The binder covers a mostly helical surface of RadC, a DNA repair protein from Pseudomonadota. The patch is made of two helical stretches, their neighbouring loops and the edge of a strand, and it mixes hydrophobic side chains with charged and polar ones. Structures and changes in binding alike are computed here, and no measurement has confirmed them.

The target sequence, which may be one domain of the protein, is: MGISITVADGVAPEAMSCAEEDRVIERAMQILDRRLFTREGSLLNPLQVGSYLKMKLAAVDHEVFAVVFLDNKHQILKFEVLFHGCINDVRVHPRQIIKRALAHNASALIVAHNHPSGCALPSEDDRRLTRHLKNALELMEMRLLDHIIVAAGSPLSMAERGML

The starting design, a 67-residue minibinder, is: SDDDERDEEFIELLKMVKKFLKESGDEEKLEEYKKALGLDEEEFEALIRWMRRFIAEEEEEERRRRR

The two are predicted to dock like this:
Amino acid sequence: MGISITVADGVAPEAMSCAEEDRVIERAMQILDRRLFTREGSLLNPLQVGSYLKMKLAAVDHEVFAVVFLDNKHQILKFEVLFHGCINDVRVHPRQIIKRALAHNASALIVAHNHPSGCALPSEDDRRLTRHLKNALELMEMRLLDHIIVAAGSPLSMAERGML
Amino acid sequence: SDDDERDEEFIELLKMVKKFLKESGDEEKLEEYKKALGLDEEEFEALIRWMRRFIAEEEEEERRRRR
Repeated sequence: MGISITVADGVAPEAMSCAEEDRVIERAMQILDRRLFTREGSLLNPLQVGSYLKMKLAAVDHEVFAVVFLDNKHQILKFEVLFHGCINDVRVHPRQIIKRALAHNASALIVAHNHPSGCALPSEDDRRLTRHLKNALELMEMRLLDHIIVAAGSPLSMAERGML
Repeated sequence: SDDDERDEEFIELLKMVKKFLKESGDEEKLEEYKKALGLDEEEFEALIRWMRRFIAEEEEEERRRRR
């Protein structure tokens, strides 16, 4: 009878409690932070940024809006989650984004938000915000490089879709 | 909606600061803009630095086109 022994033996060495899983995720986040913020001379890789943003935002159960701040060599200065919304609504305030960009002395930004619903398509509000923010940043010759939407599948890049 | 109006006012103030820097360069009135924008000293210094750099590049590009 292999029922209990086989299941326990095959599962027990690899099973983790929820707390252990959370610690693995936290360690993975620390490793990703280290890799993105300390790489010398590396050019920004869109796949690495998309993967990073998916890791940071995919499990969040409400809409959030986040910013990756970049220097003039496009090295990552900081990642911040700036706004938290409700189930399907987050209010984004360009003045706060610009204040944080100035505080970090950023020359370029990548912005991101998640859709807990699972659909990565940008809304009309998303497109309008993106244009508005881009225009405001250009007053200071700061560049909005991309707006990434994180959902169930691969993150959507608005820049790749010609929506920037 | 009140926050939307504040965002639009903030952006209009940025435009006014850039115009002021292009036309005047007079630093005596910058403190009033800093207060109106609600920026701290480091944020405002960064803003002015970025705008002055942008203005200088625009002027250099204009001179190249006139050659």

The binder meets the target with its first and third helices and the loop before the third. Each variant is made from the baseline, meaning the best design so far, and is compared with it. The starting design is the first baseline.

If L14I and L47I were adopted, would they be worth keeping? No, predicted binding declines sharply. In the baseline, L14 on the binder's first helix rests against the target's L139, and L47 on the third helix against the target's L102 and M140. The variant cannot be placed on the target with confidence. Isoleucine is as hydrophobic as leucine but branches closer to the backbone, so shape may matter here, though either change could be responsible.

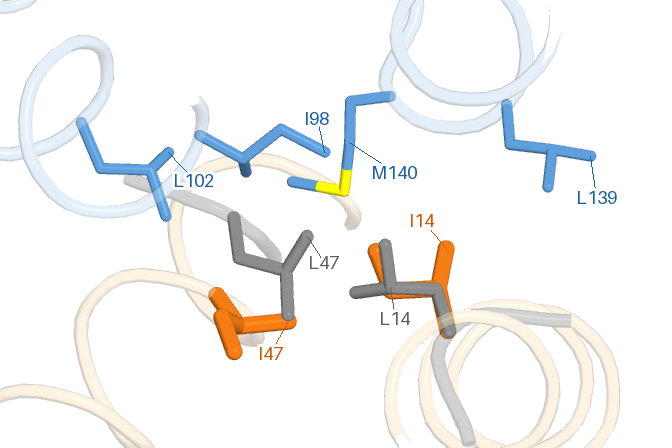
L14I and L47I, with old side chains in gray, new ones in orange and the target's I98, L102, L139 and M140 in blue. Throughout, dashed lines are the polar contacts of just the one model drawn; the text counts only contacts that most of the models share.

What happens to predicted affinity when E43M and A46Y enter the binder's third helix? It falls. E43 only grazes the target's K99, L102 and A103, whereas methionine settles against L102 and A103. Tyrosine keeps alanine's contact with target L102, reaches N105 and hydrogen-bonds to the backbone of N105 and A106. Elsewhere, however, the binder's L14 and F54 lose target L139, and its W50 loses a hydrogen bond to N105. The local gains seem to come at the expense of the wider fit.

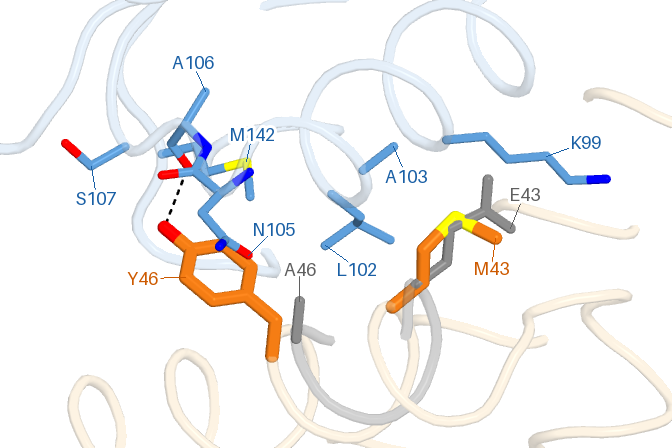
A46Y and E43M beside target residues K99, L102, A103, N105 and A106.

Judge the variant with K15R and L47S: does predicted binding drop? Yes, steeply. The binder's K15 lies against target L139, and L47 against L102 and M140, but no reliable binding position emerges for the variant. Arginine preserves the charge and long stem of lysine, while serine puts a small polar group where a leucine met hydrophobic partners. That makes L47S the likelier cause, although it is not tested alone.

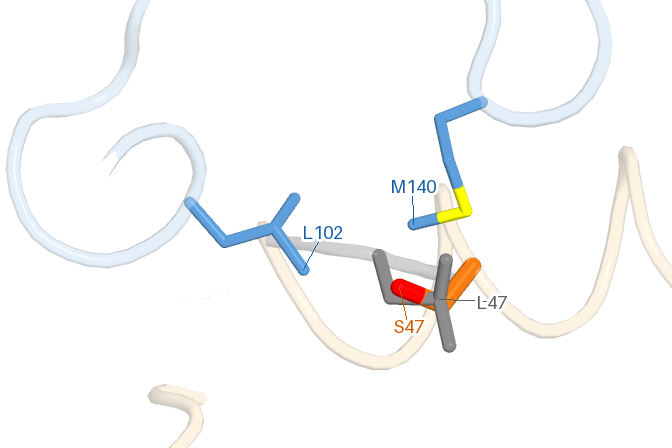
L47S beside target residues L102 and M140.

Is the variant with F10E and L39K predicted to bind more strongly? No, it appears to bind far more weakly. F10, on the binder's first helix, lies against target R95, I98 and K99, and the loop residue L39 touches target K99 and L102. With both replaced, the arrangement of the complex is uncertain. Glutamate might seem a good partner for arginine and lysine, but their long hydrocarbon stems also offer a packing surface, which probably suits a ring. Lysine at 39 would also bring positive charge near K99.

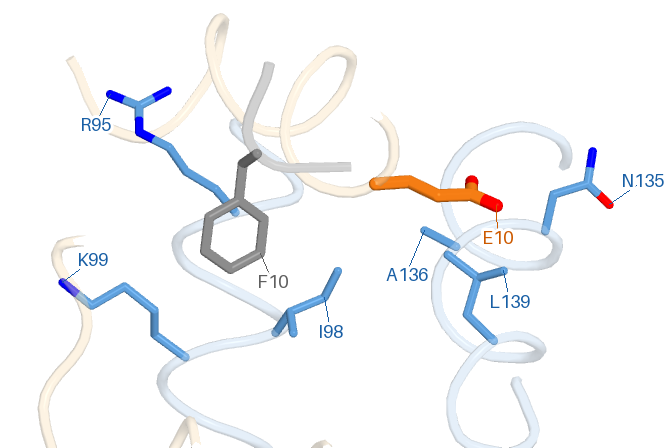
F10E overlaid on the baseline's pose, with target residues R95, I98 and K99.

Would M51L be worth adopting? No, predicted binding declines sharply. M51, on the binder's third helix, sits against the target's M140, and this change alone leaves the complex without a dependable model. Both side chains are hydrophobic, so the unbranched, flexible methionine may fit in a way that leucine cannot copy.

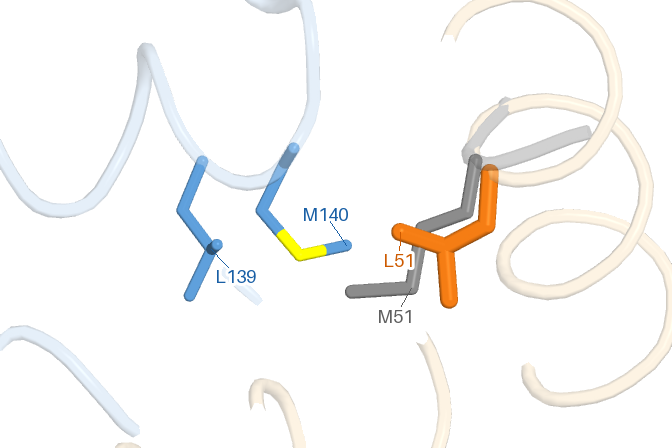
M51L beside target residues L139 and M140.

What happens to predicted affinity with D7E and I11K in the first helix? It falls a long way. The binder's D7 nestles against target H93, P94 and R95, hydrogen-bonding to H93 and the R95 backbone and forming a salt bridge with R95. Its I11 touches target H132 and A136. No trustworthy placement is found for the variant. Glutamate's extra carbon could misalign the bonds at 7, or lysine's charge could be unwelcome at 11.

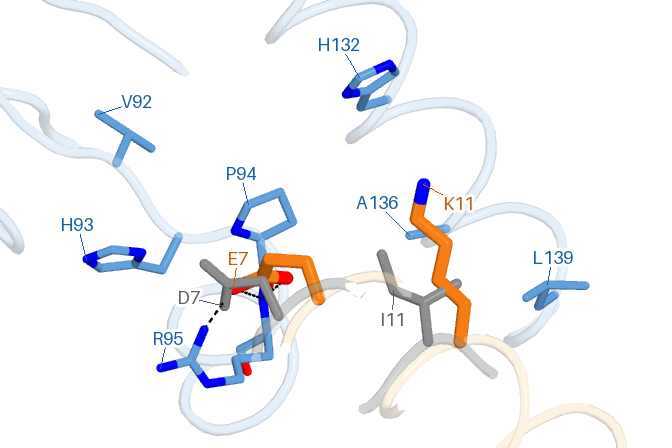
D7E and I11K beside target residues H93, P94, R95, H132 and A136.

Consider E43D: does predicted binding drop? Yes, heavily. The binder's E43 makes only glancing contact with target K99, L102 and A103, yet shortening it leaves the binding position unresolved. The contacts do not explain so large an effect. Aspartate is less favourable in a helix and holds its charge nearer the backbone, either of which might contribute.

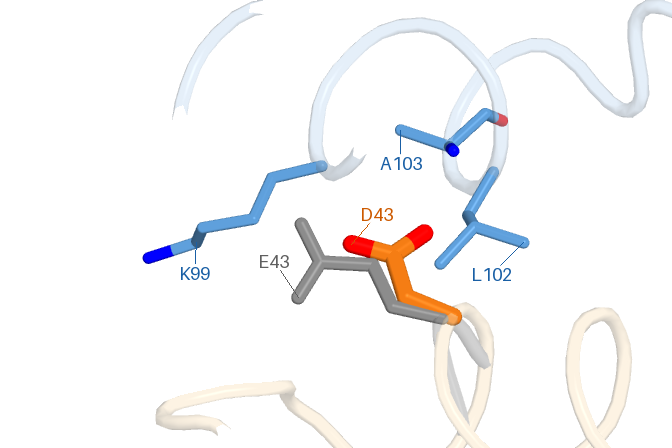
E43D overlaid on the baseline's pose, with target residues K99, L102 and A103.

Is the variant with D3Y and L39T predicted to bind more strongly? No, it appears far weaker. D3, early in the binder's first helix, touches target H93 and holds R95 through a salt bridge and a backbone hydrogen bond. Tyrosine cannot make that salt bridge, and threonine offers target K99 and L102 less hydrophobic surface than L39 does. The variant has no convincing fit to the target, and either loss could account for that.

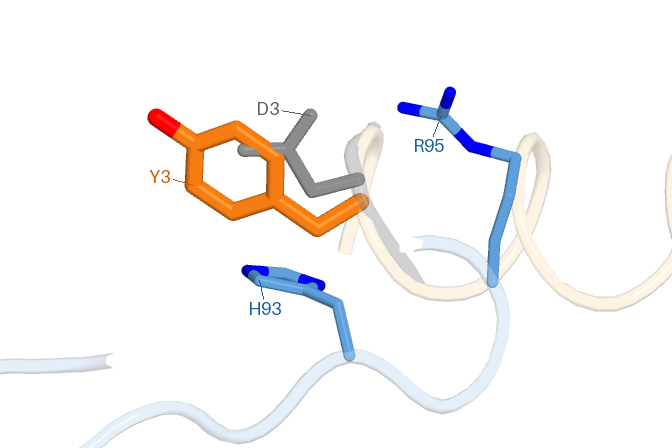
D3Y beside target residues H93 and R95.

If S24G and E43Q were adopted, would they be worth keeping? Yes, predicted binding improves. Position 24 lies in a binder loop and has no lasting target contact as serine or glycine. At 43, the glancing contact of glutamate gives way to a glutamine that lies against target L102 and A103 and hydrogen-bonds to the backbone of K99, while the binder's A46 eases away from L102. Glutamine keeps glutamate's length, sheds its charge and can donate a hydrogen bond. This plausibly explains the gain, though glycine may help indirectly. Both changes pass into the new baseline.

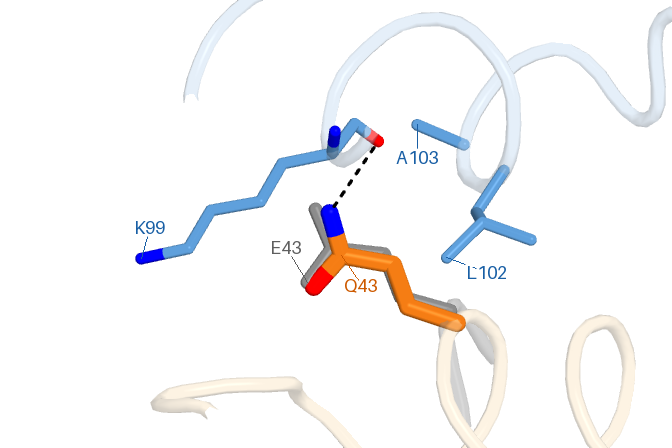
E43Q beside target residues K99, L102 and A103.

What happens to predicted affinity when A46F is introduced? It falls. The binder's A46 now just brushes target L102 and N105, while phenylalanine presses on both and on A106. The binder's L14 shifts from target L139 to M140, and its W50 gains a hydrogen bond to the M140 backbone but loses M142. Binder R49 also loses its hydrogen bond to N105. As in the variant with tyrosine here, a ring adds local contacts and appears to displace others.

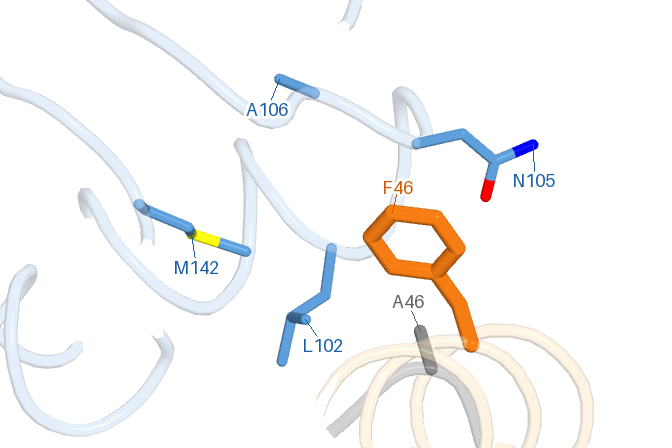
A46F beside target residues L102, N105, A106 and M142.

Judge the S1D variant: does predicted binding drop? No, it holds about steady. The binder's first residue only skims target R91, whether it is serine or aspartate. An opposite charge could attract the arginine, but a chain end is probably too mobile to hold the pairing. The baseline keeps S1.

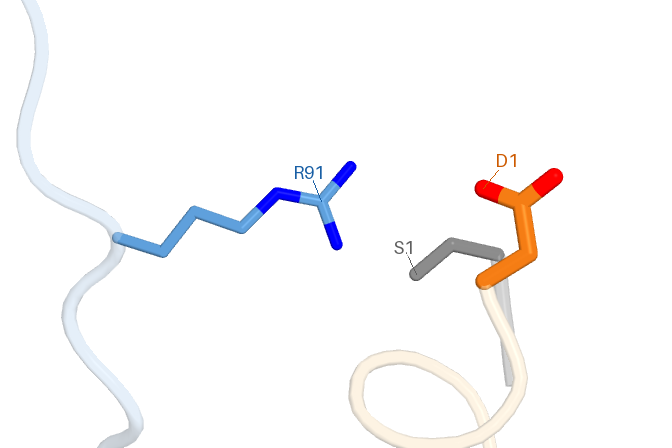
S1D beside target residue R91.

Is the variant with R6F and A46L predicted to bind more strongly? No, it appears much weaker. The binder's R6 lies against target R95 despite their shared charge, and A46 sits at the fringe of target L102 and N105. Phenylalanine would remove the repulsion, yet the variant cannot be positioned reliably. Leucine may crowd position 46, as the rings seem to, but R6F could also be at fault.

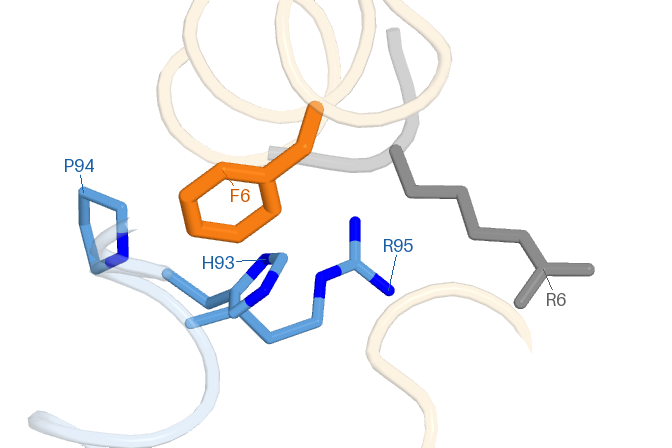
R6F beside target residues H93, P94 and R95.

Would L14E and L47K be worth adopting? No, predicted binding declines severely. The two binder leucines cover target L139, L102 and M140, and no credible complex is obtained once both are charged. Burying a charge against hydrophobic side chains means stripping away its water with little in return, which is a likely cost at either position.

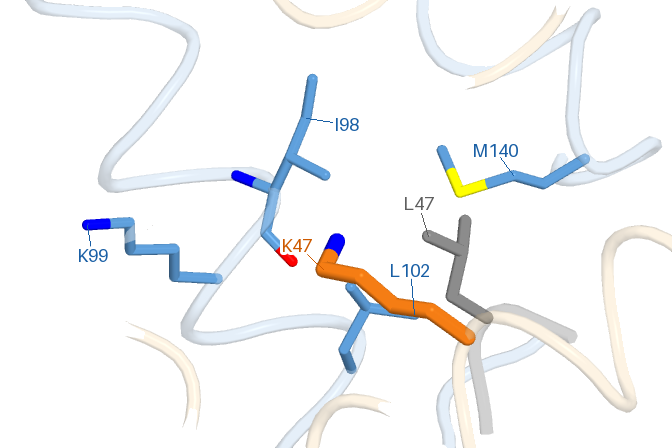
L47K overlaid on the baseline's pose, with target residues I98, K99, L102 and M140.

What happens to predicted affinity when I11H enters the first helix? It rises. In the current baseline the binder's I11 touches only target A136, whereas histidine keeps that contact and extends to N135. Its flat, polar ring may suit a spot where a small hydrophobic residue adjoins an amide, although no new hydrogen bond is seen. I11H joins S24G and E43Q in the baseline.

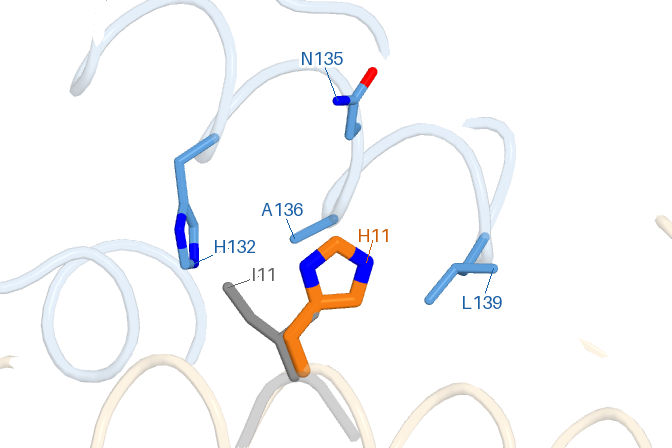
I11H beside target residues H132, N135, A136 and L139.

Take the variant with D3E and M51L: does predicted binding drop? Yes, substantially. Glutamate at 3 keeps the contact with target H93 and the salt bridge to R95, but loses the backbone hydrogen bond. Leucine at 51 still touches target M140. Elsewhere the binder's H11 gains L139, and its D7 no longer rests against R95. A looser hold on R95 may contribute, but M51L alone was already very costly in an earlier baseline, so D3E cannot be assigned the loss.

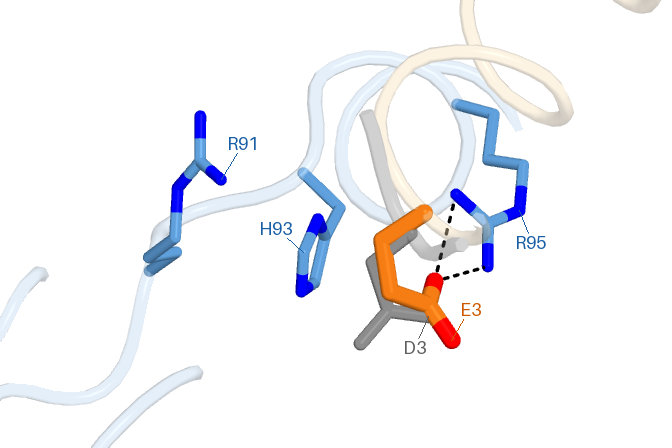
D3E beside target residues R91, H93 and R95.

Is the variant with F10Q and F54R predicted to bind more strongly? No, it appears to bind far more weakly. The binder's F10 covers target R95, I98 and K99, and F54 on its third helix covers L139 and E141. Arginine could in principle pair with E141, but the variant finds no well-defined position. Giving up two broad hydrophobic rings probably outweighs any such attraction, though their separate contributions are unknown.

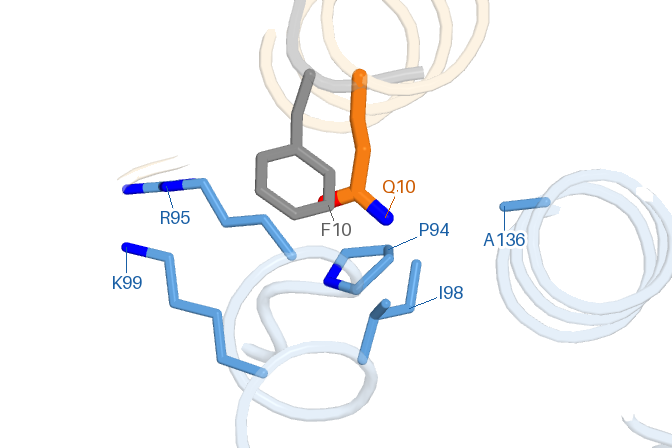
F10Q overlaid on the baseline's pose, with target residues R95, I98 and K99.

If L14F were adopted, would it be worth keeping? No, predicted binding declines sharply. The binder's L14 fits against target L139, and with phenylalanine in its place the modelled complex becomes unreliable. Since this change stands alone, hydrophobicity is evidently not enough at 14. The larger, rigid ring may not fit the space between binder and target.

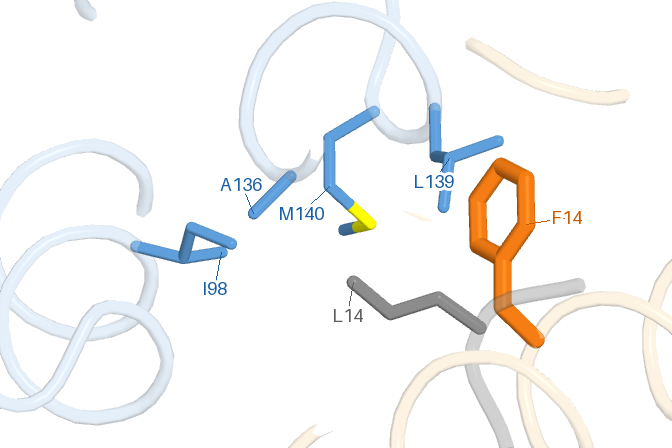
L14F beside target residues I98, A136, L139 and M140.

What happens to predicted affinity with F10V and R49F? It falls steeply. Valine is hydrophobic but probably too short to span target R95, I98 and K99 as F10 does. On the binder's third helix, phenylalanine cannot supply the hydrogen bond that R49 makes to target N105. The variant's placement is uncertain, so no new contacts can be read and the two effects cannot be separated.

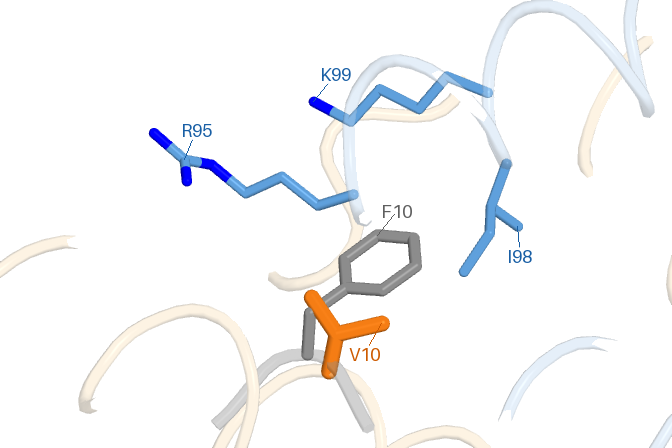
F10V overlaid on the baseline's pose, with target residues R95, I98 and K99.

Judge the variant with K18D and E57H: does predicted binding drop? Yes, by a wide margin. The binder's K18 hardly reaches target L139, and its E57 sits near the like-charged E141 of the target. Histidine should ease that repulsion, yet no secure binding position is found. These contacts leave the result unexplained; aspartate at 18 might unsettle the binder's first helix.

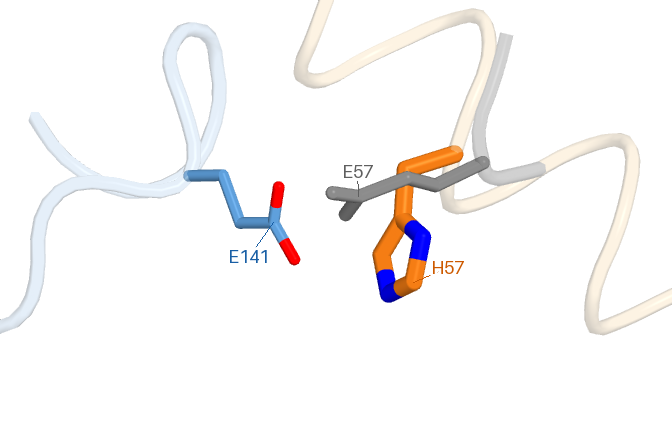
E57H overlaid on the baseline's pose, with target residue E141.

The best design overall carries I11H, S24G and E43Q. It is predicted to bind far better than the starting design, and its interface is modelled with confidence.

Its sequence is: SDDDERDEEFHELLKMVKKFLKEGGDEEKLEEYKKALGLDEEQFEALIRWMRRFIAEEEEEERRRRR

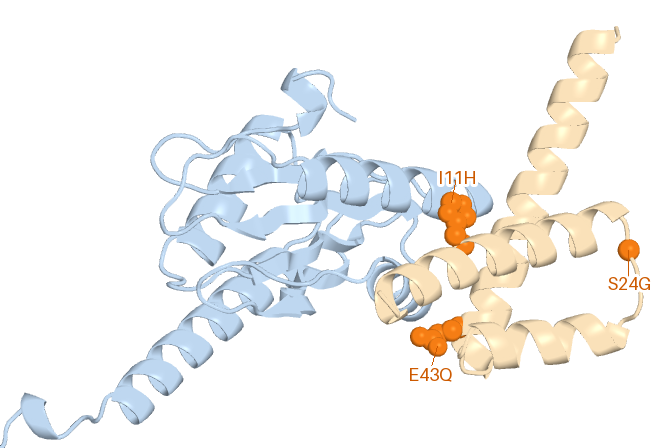
The whole final complex, with the target in pale blue, the binder in pale orange and the side chains that differ from the start as orange spheres.

For this target, the predictions favor a closely fitted hydrophobic centre. The binder's F10 covers target I98 and the stems of R95 and K99, while L39 and L47 meet L102. Binder L14, K15 and F54 gather around target L139, and L47 and M51 meet M140. The evidence is most direct for leucine at 14 and methionine at 51, where a single swap for another hydrophobic residue is very costly. Support for the others comes from paired changes.

Around that centre, the predictions favor polar groups of the right reach: aspartates at binder positions 3 and 7 for target R95, and R49 and W50 as hydrogen-bond donors to target N105. They favor histidine at 11, against target N135 and A136, and glutamine at 43, reaching the K99 backbone, with the latter tested only alongside glycine at 24.

The changes to avoid, on these predictions, are charged or small polar residues in the hydrophobic centre, bulk at 46 and aspartate at 43. Extra contacts at one position are a poor guide if they disturb the fit elsewhere, and neither variant that removes a like-charge pairing improves predicted binding.